Shaping a minibinder for a Phytophthora core-binding domain protein

The target is a core-binding (CB) domain-containing protein from Phytophthora, possibly just one domain of it. Its site is mostly helical, mixing hydrophobic and small polar side chains with several arginines.

Target sequence: MEGYDWVKLRSEVREIRENTVNPRSRTTYLNSYSRFLAWAAFNRQSYVSGGFIDTIGHVEDYTEQQLCAHVKQKLAQDRTIPPVDFDKLQAQDFVTWLVTLKRRDGGPLSYSALNTHRTALFNLYRDFGFTMAKTLESELANHFKGLKKS

Starting binder, 70 residues: HFRLQYDESKYSEDVVDMDRDLQELIDVAENGENPADLMSQDDLLLVMAQAIHDGAGEVVEQFLDAAEAQ

Folding the sequences together gives this model.
Amino acid sequence: MEGYDWVKLRSEVREIRENTVNPRSRTTYLNSYSRFLAWAAFNRQSYVSGGFIDTIGHVEDYTEQQLCAHVKQKLAQDRTIPPVDFDKLQAQDFVTWLVTLKRRDGGPLSYSALNTHRTALFNLYRDFGFTMAKTLESELANHFKGLKKS
Amino acid sequence: HFRLQYDESKYSEDVVDMDRDLQELIDVAENGENPADLMSQDDLLLVMAQAIHDGAGEVVEQFLDAAEAQ
Repeated sequence: MEGYDWVKLRSEVREIRENTVNPRSRTTYLNSYSRFLAWAAFNRQSYVSGGFIDTIGHVEDYTEQQLCAHVKQKLAQDRTIPPVDFDKLQAQDFVTWLVTLKRRDGGPLSYSALNTHRTALFNLYRDFGFTMAKTLESELANHFKGLKKS
Repeated sequence: HFRLQYDESKYSEDVVDMDRDLQELIDVAENGENPADLMSQDDLLLVMAQAIHDGAGEVVEQFLDAAEAQ
């Protein structure tokens, strides 16, 4: 099947399955929420913490893709600075990013692909020692119900 | 045409959706199209990881076996 790195995909799946005692896959979720955080920083979103911006440096020097790799590296090395002001992030902020995600053919992502990104957002909160507010969780659930109906 | 084997009645709706997405990638590839146009490799890894965590690891293995045979 063209377009995929099968050696890497098999290796990643094997790692996930062999870590059944610790089922959380930090690398997989890191890939997802690093993309969100890079997009948010690139687009100067107000909920990106000032400390995190100081850590990643001159955002204007990167393409969005380069910034994503940079953000991922910083988050893998240092988890002491929360990347989001978690009390500022609203469901609409996350959904705004989700609607920018398109397939290469220009169509919308499948519901299941979008839903895995929501799971990664829950893990972003957990990875930095926070719990998502109940109101935010409910508002996200409502947005996702609407996405599934479409 | 390869068809993933799984019992939809044994899985949550979200898992069935993921399994159907994997089937669509096989179908697209069999038609000579590039499945990466529908789902990036990073998103595919997320879907497979979630499916494994939700109990569909055997379906994910079927998918990889079918994809590698192409």

Every structure and every effect on binding described here comes from computation, with nothing measured at the bench. Each trial makes substitutions in the current lead, the best binder so far.

1. What does H53->D + A67->M do? It is predicted to strengthen binding, and the variant becomes the current lead. In binder helix 2, H53 only grazes the target, whereas D53 forms a salt bridge with target R26. In helix 3, M67 lies against target Y4 and W6, where alanine met M1 and W6. Charge pairing and packing against aromatic rings could both help.

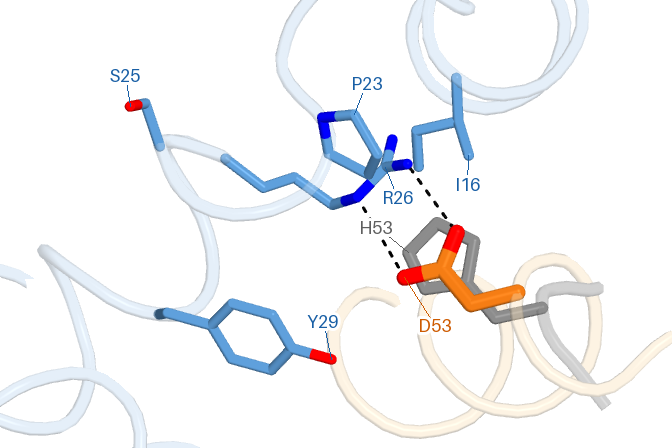
H53->D near target R26 and Y29, with the old side chain gray, the new one orange and target residues blue. These views use one predicted model apiece and draw its polar contacts as dashes; only those that persist from model to model count as bonds in the text.

2. How does P35->Y + A36->I + D43->Q + G57->Y fare? Predicted binding is sharply reduced, and the binder cannot be placed reliably. In the current lead, loop residues P35 and A36 rest on target Y4, D43 pairs with target R35, and the G57 backbone bonds to target R17. Added bulk or lost charge may be responsible.

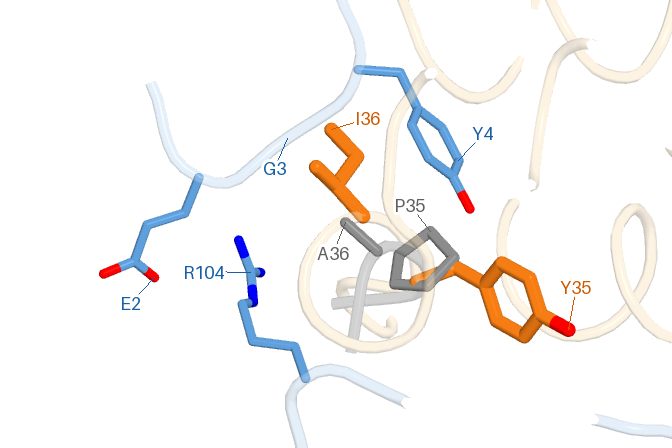
P35->Y + A36->I overlaid on the earlier pose, near target G3 and Y4.

3. What about D43->T + A49->E + D53->N + D65->G? The predicted effect is strongly negative. Binder D43, D53 and D65 give up salt bridges with target R35, R26 and R10, respectively. The new E49 reaches target R26 and I16, apparently too little compensation on so positive a surface.

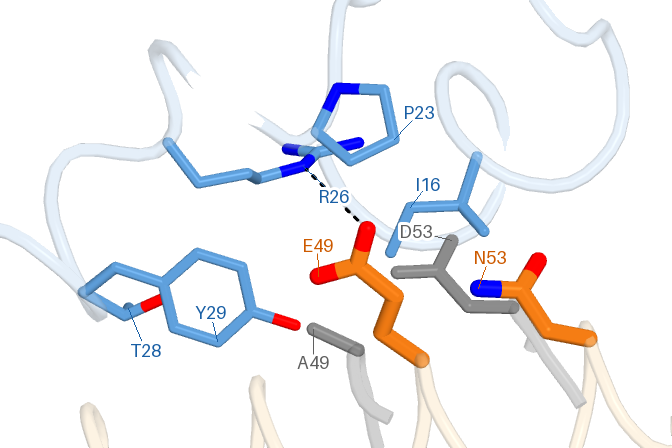
A49->E + D53->N beside target I16 and R26.

4. What follows from D19->L + V47->I + Q50->T + D54->Q? Predicted binding is greatly improved, making this the current lead. In helix 2, I47 settles against target A113 and T116, which valine only brushed. T50 keeps glutamine's contact with target T116 but leaves T119. Binder M18 now also meets T116, and binder D53 hydrogen-bonds to target Y29. A closer fit around T116 is a plausible cause, though removing the charges at 19 and 54, neither in lasting contact, may contribute.

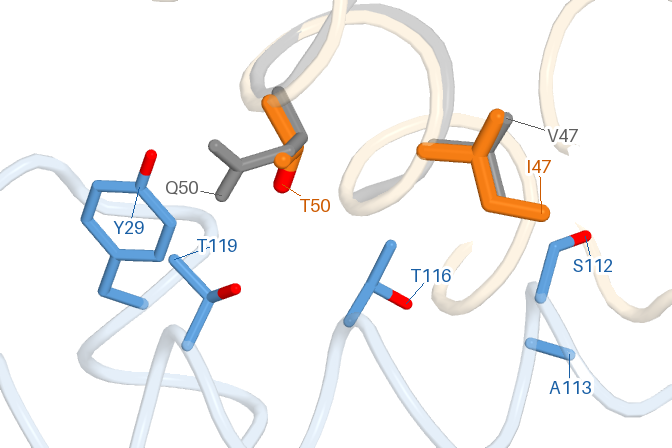
V47->I + Q50->T beside target A113, T116 and T119.

5. What happens with T50->Q + E61->L? The pair is predicted to weaken binding. Q50 adds a hydrogen bond to target T119, while binder M18 leaves target T116. L61 still touches target R17 but cannot form glutamate's salt bridges with R10 and R17. A new bridge from binder E58 to R17 seems not to cover the losses.

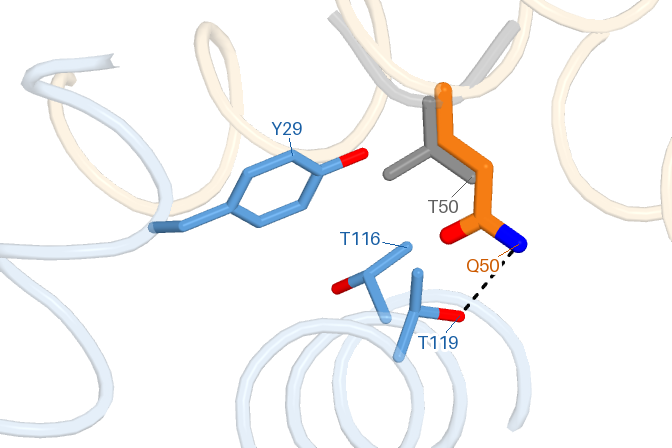
T50->Q with target Y29, T116 and T119.

6. Where does A36->L + D42->L + M67->V + E68->I take the design? Predicted binding is reduced. L36 adds contact with target G3 and V67 with target M1, while position 42 stays peripheral. I68 packs against target W6 and R10 but forfeits the R10 salt bridge, which may be worth more than the extra hydrophobic contact.

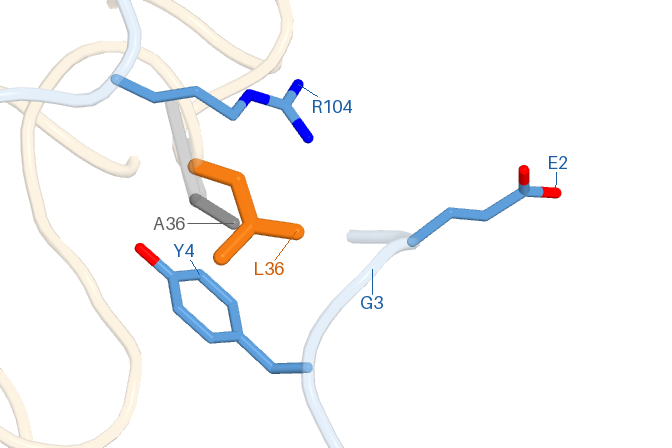
A36->L near target G3 and Y4.

7. What comes of Q41->R + L46->I + E61->D + D65->I? The predicted effect is large and negative. R41 trades a hydrogen bond to the target's D5 backbone for a salt bridge with its E12, and I46 loses leucine's contact with target H117. Neither the shorter D61 nor the uncharged I65 pairs with target R10, probably loosening helix 3.

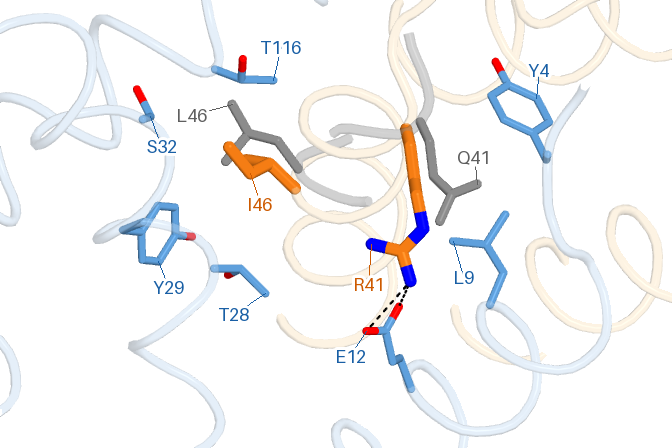
Q41->R + L46->I among target Y4, E12, T28 and Y29.

8. How about M18->N + N34->L + L46->Y + E58->S? This is predicted to weaken binding greatly, and no dependable model of the complex emerges. Binder M18 and L46 previously shared target T116, N34 bonded to the target's E2 backbone, and E58 was marginal. Tyrosine may be too large for leucine's niche among target T28, Y29, T116 and H117.

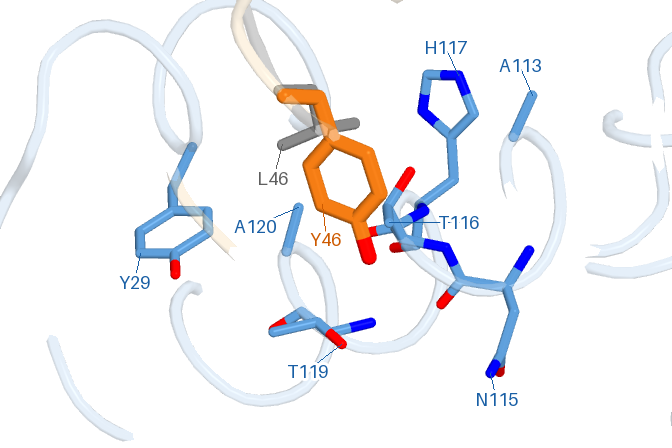
L46->Y overlaid on the earlier pose, near target Y29, T116 and H117.

9. What does L46->E + E58->I change? Predicted binding is much reduced, and the binder shifts. E46 abandons leucine's packing for polar bonds with target R24 and T28, while helix 1 loses its salt bridges to target K148. Position 58 had little contact to lose, so charge at 46 is the likelier culprit.

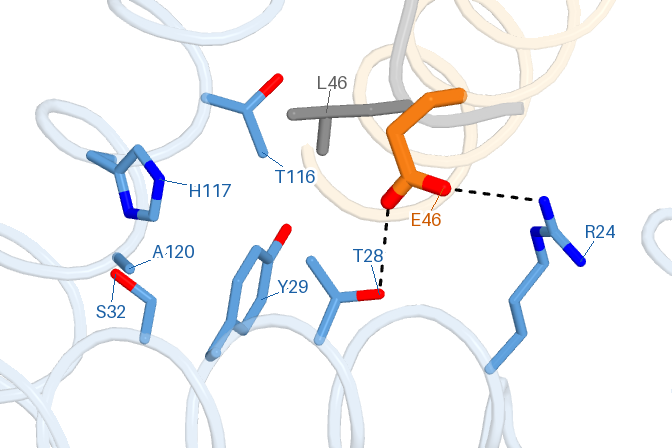
L46->E with target R24, T28 and Y29.

10. How does N34->T + D43->T + A49->F + G57->Q perform? It is predicted to weaken binding substantially. F49 spreads beyond alanine's contact with target T28 to I16, S25 and Y29, while binder D53 loses its bridge to target R26, perhaps through crowding. T43 drops the bonds to target R35 and H117. T34 and Q57 merely touch target E2 and R17, their former hydrogen-bond partners.

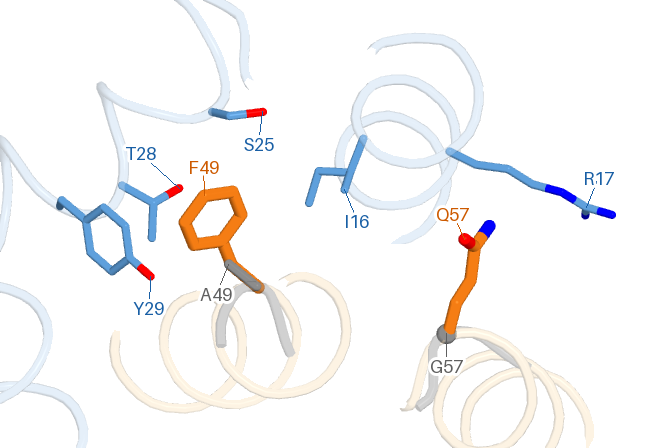
A49->F + G57->Q near target I16, R17 and Y29.

11. What results from D43->E + I52->V + D53->E + L64->A? The predicted effect is heavily negative. E53 preserves the bonds to target R26 and Y29, but E43 leaves target R35 and H117 for L109, suggesting that length matters there. V52 loses target V13 and I16, and A64 also loses V13, likely leaving that hydrophobic patch poorly covered.

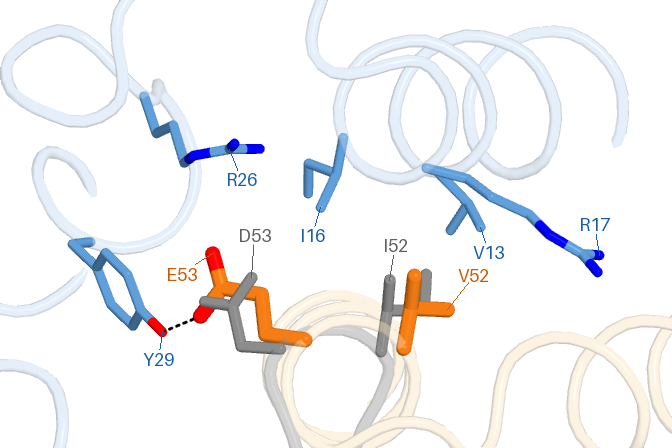
I52->V + D53->E beside target V13, I16, R17 and R26.

12. And D17->L + L44->A? Predicted binding is essentially unchanged, and the current lead stays. In helix 1, L17 exchanges a salt bridge with target K148 for contacts with target Y111 and S112. Binder D14 picks up K148, possibly compensating. A44 still reaches target Y4, as leucine did.

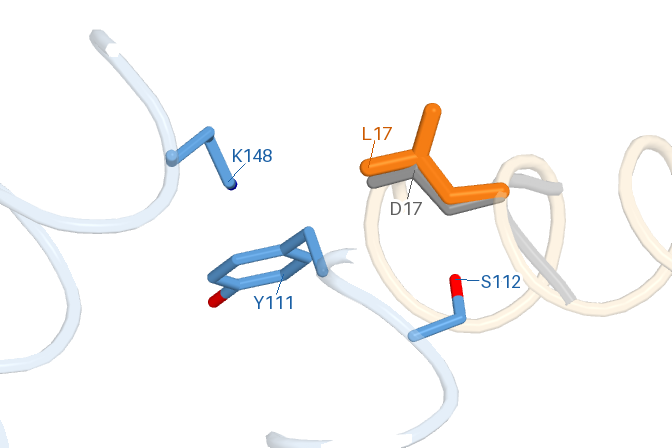
D17->L with target Y111, S112 and K148.

13. What is the effect of D21->F + D37->K? Predicted binding is sharply reduced. F21 touches target S110 and S112 without aspartate's hydrogen bonds. In the binder's loop, K37 loses the backbone bonds to target R104 and D105 and the R104 salt bridge, meeting target M1 instead. Repulsion between lysine and arginine may separate the loops.

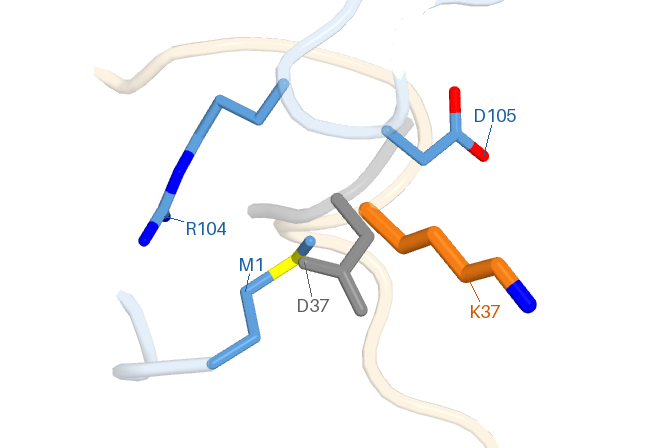
D37->K with target M1, R104 and D105.

14. How does I47->M + T50->Q + D53->G + E61->D turn out? The predicted effect is negative. M47 swaps target A113 for S112, and Q50 again bonds to target T119 as binder M18 leaves target T116. G53 has no side chain for target R26 or Y29, and D61 loses target R10. Any of these losses could contribute.

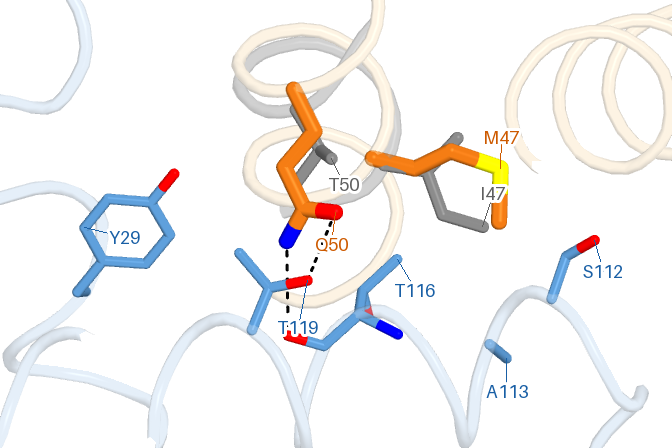
I47->M + T50->Q near target S112, T116 and T119.

15. What does E13->D + N34->E bring? Predicted binding is about the same, so neither substitution is kept. D13 loses the salt bridge to target K148, and E34 the hydrogen bond to the target's E2 backbone. Both contacts appear dispensable.

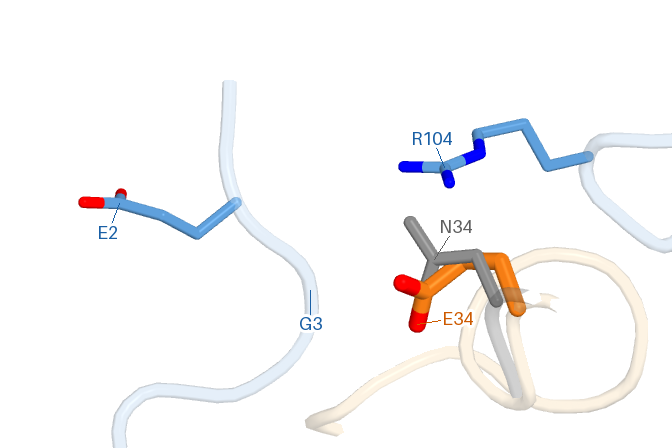
N34->E near target E2, G3 and R104.

16. What happens under D14->F + L46->V + D53->E + E68->Q? The set is predicted to weaken binding severely. The binder moves, with F14 leaving target N115 for the area around F122, and E53 pairing with target R126 instead of R26. V46 loses target Y29 and H117, while Q68 replaces the salt bridge to target R10 with a hydrogen bond. The rearrangement obscures each substitution's role.

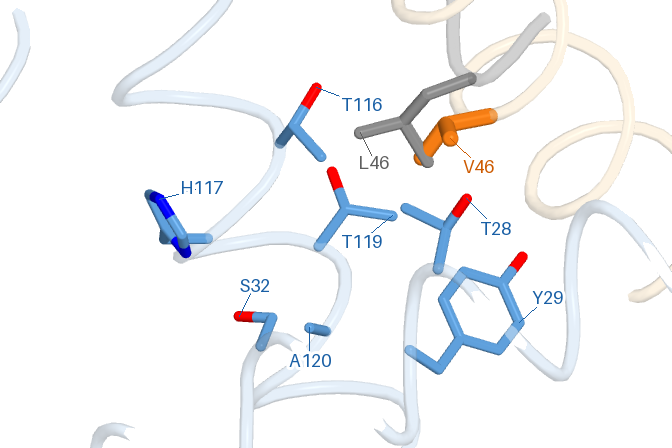
L46->V among target T28, Y29, T116 and H117.

17. How does the design respond to D14->K + L38->F? Predicted binding is greatly reduced. Position 14 moves its hydrogen bond from target N115 to T119, and F38 rests on target R103, which leucine only skimmed. These local changes hardly explain the drop, though elsewhere binder T50 loses target T116 and binder D53 its bridge to target R26.

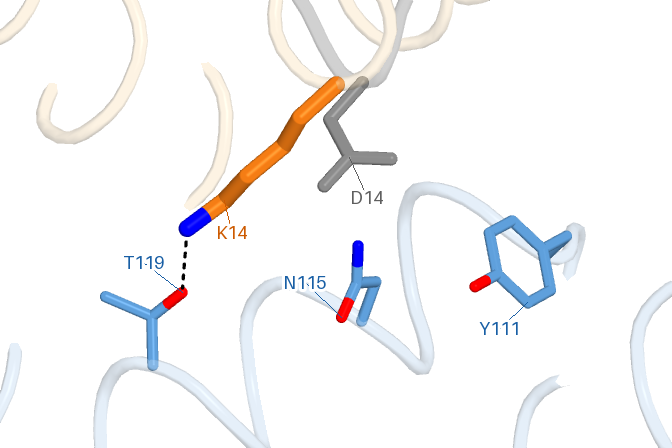
D14->K with target Y111, N115 and T119.

18. What about M39->E + T50->V? The predicted effect is negative. E39 retains the backbone hydrogen bond to target Y4. V50 touches target Y29 and T119 as well as T116, but binder L46, M48 and I52 lose target T28, L9 and V13, respectively. Helix 2 may sit less snugly overall.

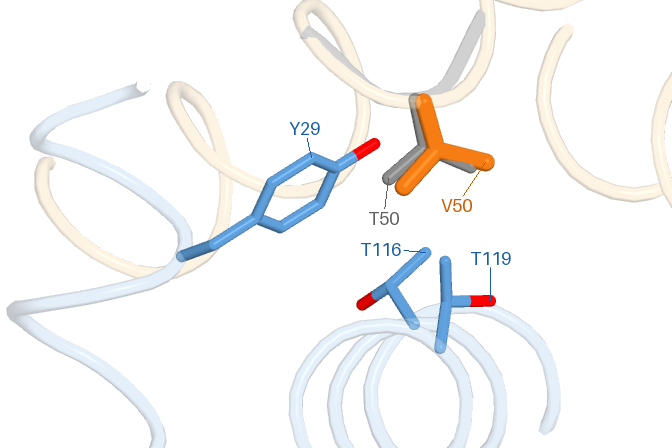
T50->V beside target Y29, T116 and T119.

19. What does A36->S + D53->G do? It is predicted to weaken binding. S36 stays on target Y4 and adds a hydrogen bond to the target's E2 backbone. G53 surrenders target R26 and Y29, and although binder T50 takes up Y29, the missing salt bridge is a plausible cost.

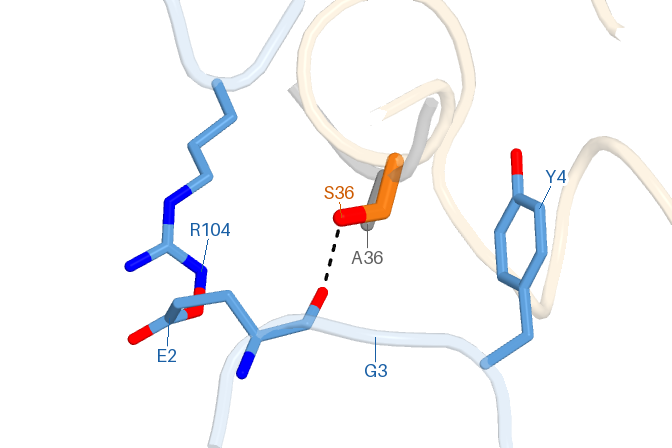
A36->S near target E2 and Y4.

The best design comes from trial 4 and carries D19->L + V47->I + Q50->T + H53->D + D54->Q + A67->M. Its predicted binding is greatly improved over the start, and its interface is modelled with confidence.

Final binder: HFRLQYDESKYSEDVVDMLRDLQELIDVAENGENPADLMSQDDLLLIMATAIDQGAGEVVEQFLDAMEAQ

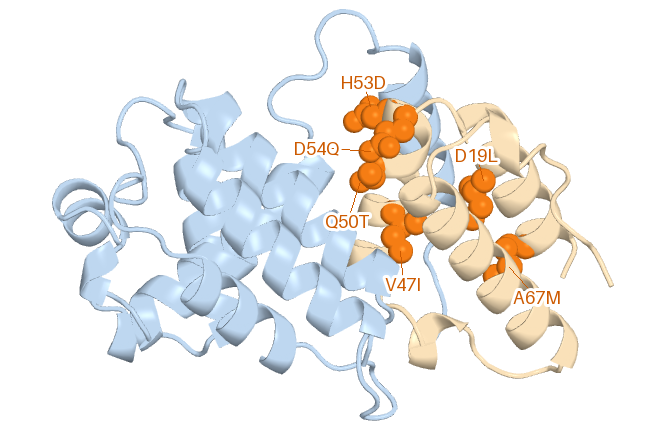
The final complex, with the target pale blue, the binder pale orange and side chains changed from the start as orange spheres.

The predictions favor a binder with closely fitted hydrophobic side chains: L46 between target Y29 and T116, I47 on target A113 and T116 with threonine nearby at 50, and I52 and L64 over target V13. They also favor acids facing the target's arginines: binder D37 for R104, D43 for R35, D53 for R26, and E61, D65 and E68 for R10, with E61 also serving R17. Binder D21 supplies hydrogen bonds to target S110 and S112, while individual bridges to target K148 look negotiable.

Because substitutions come in groups, these preferences remain inferences. The predictions argue against charge or a different shape at 46, smaller residues at 52 and 64, and trading arginine-facing acids for extra packing.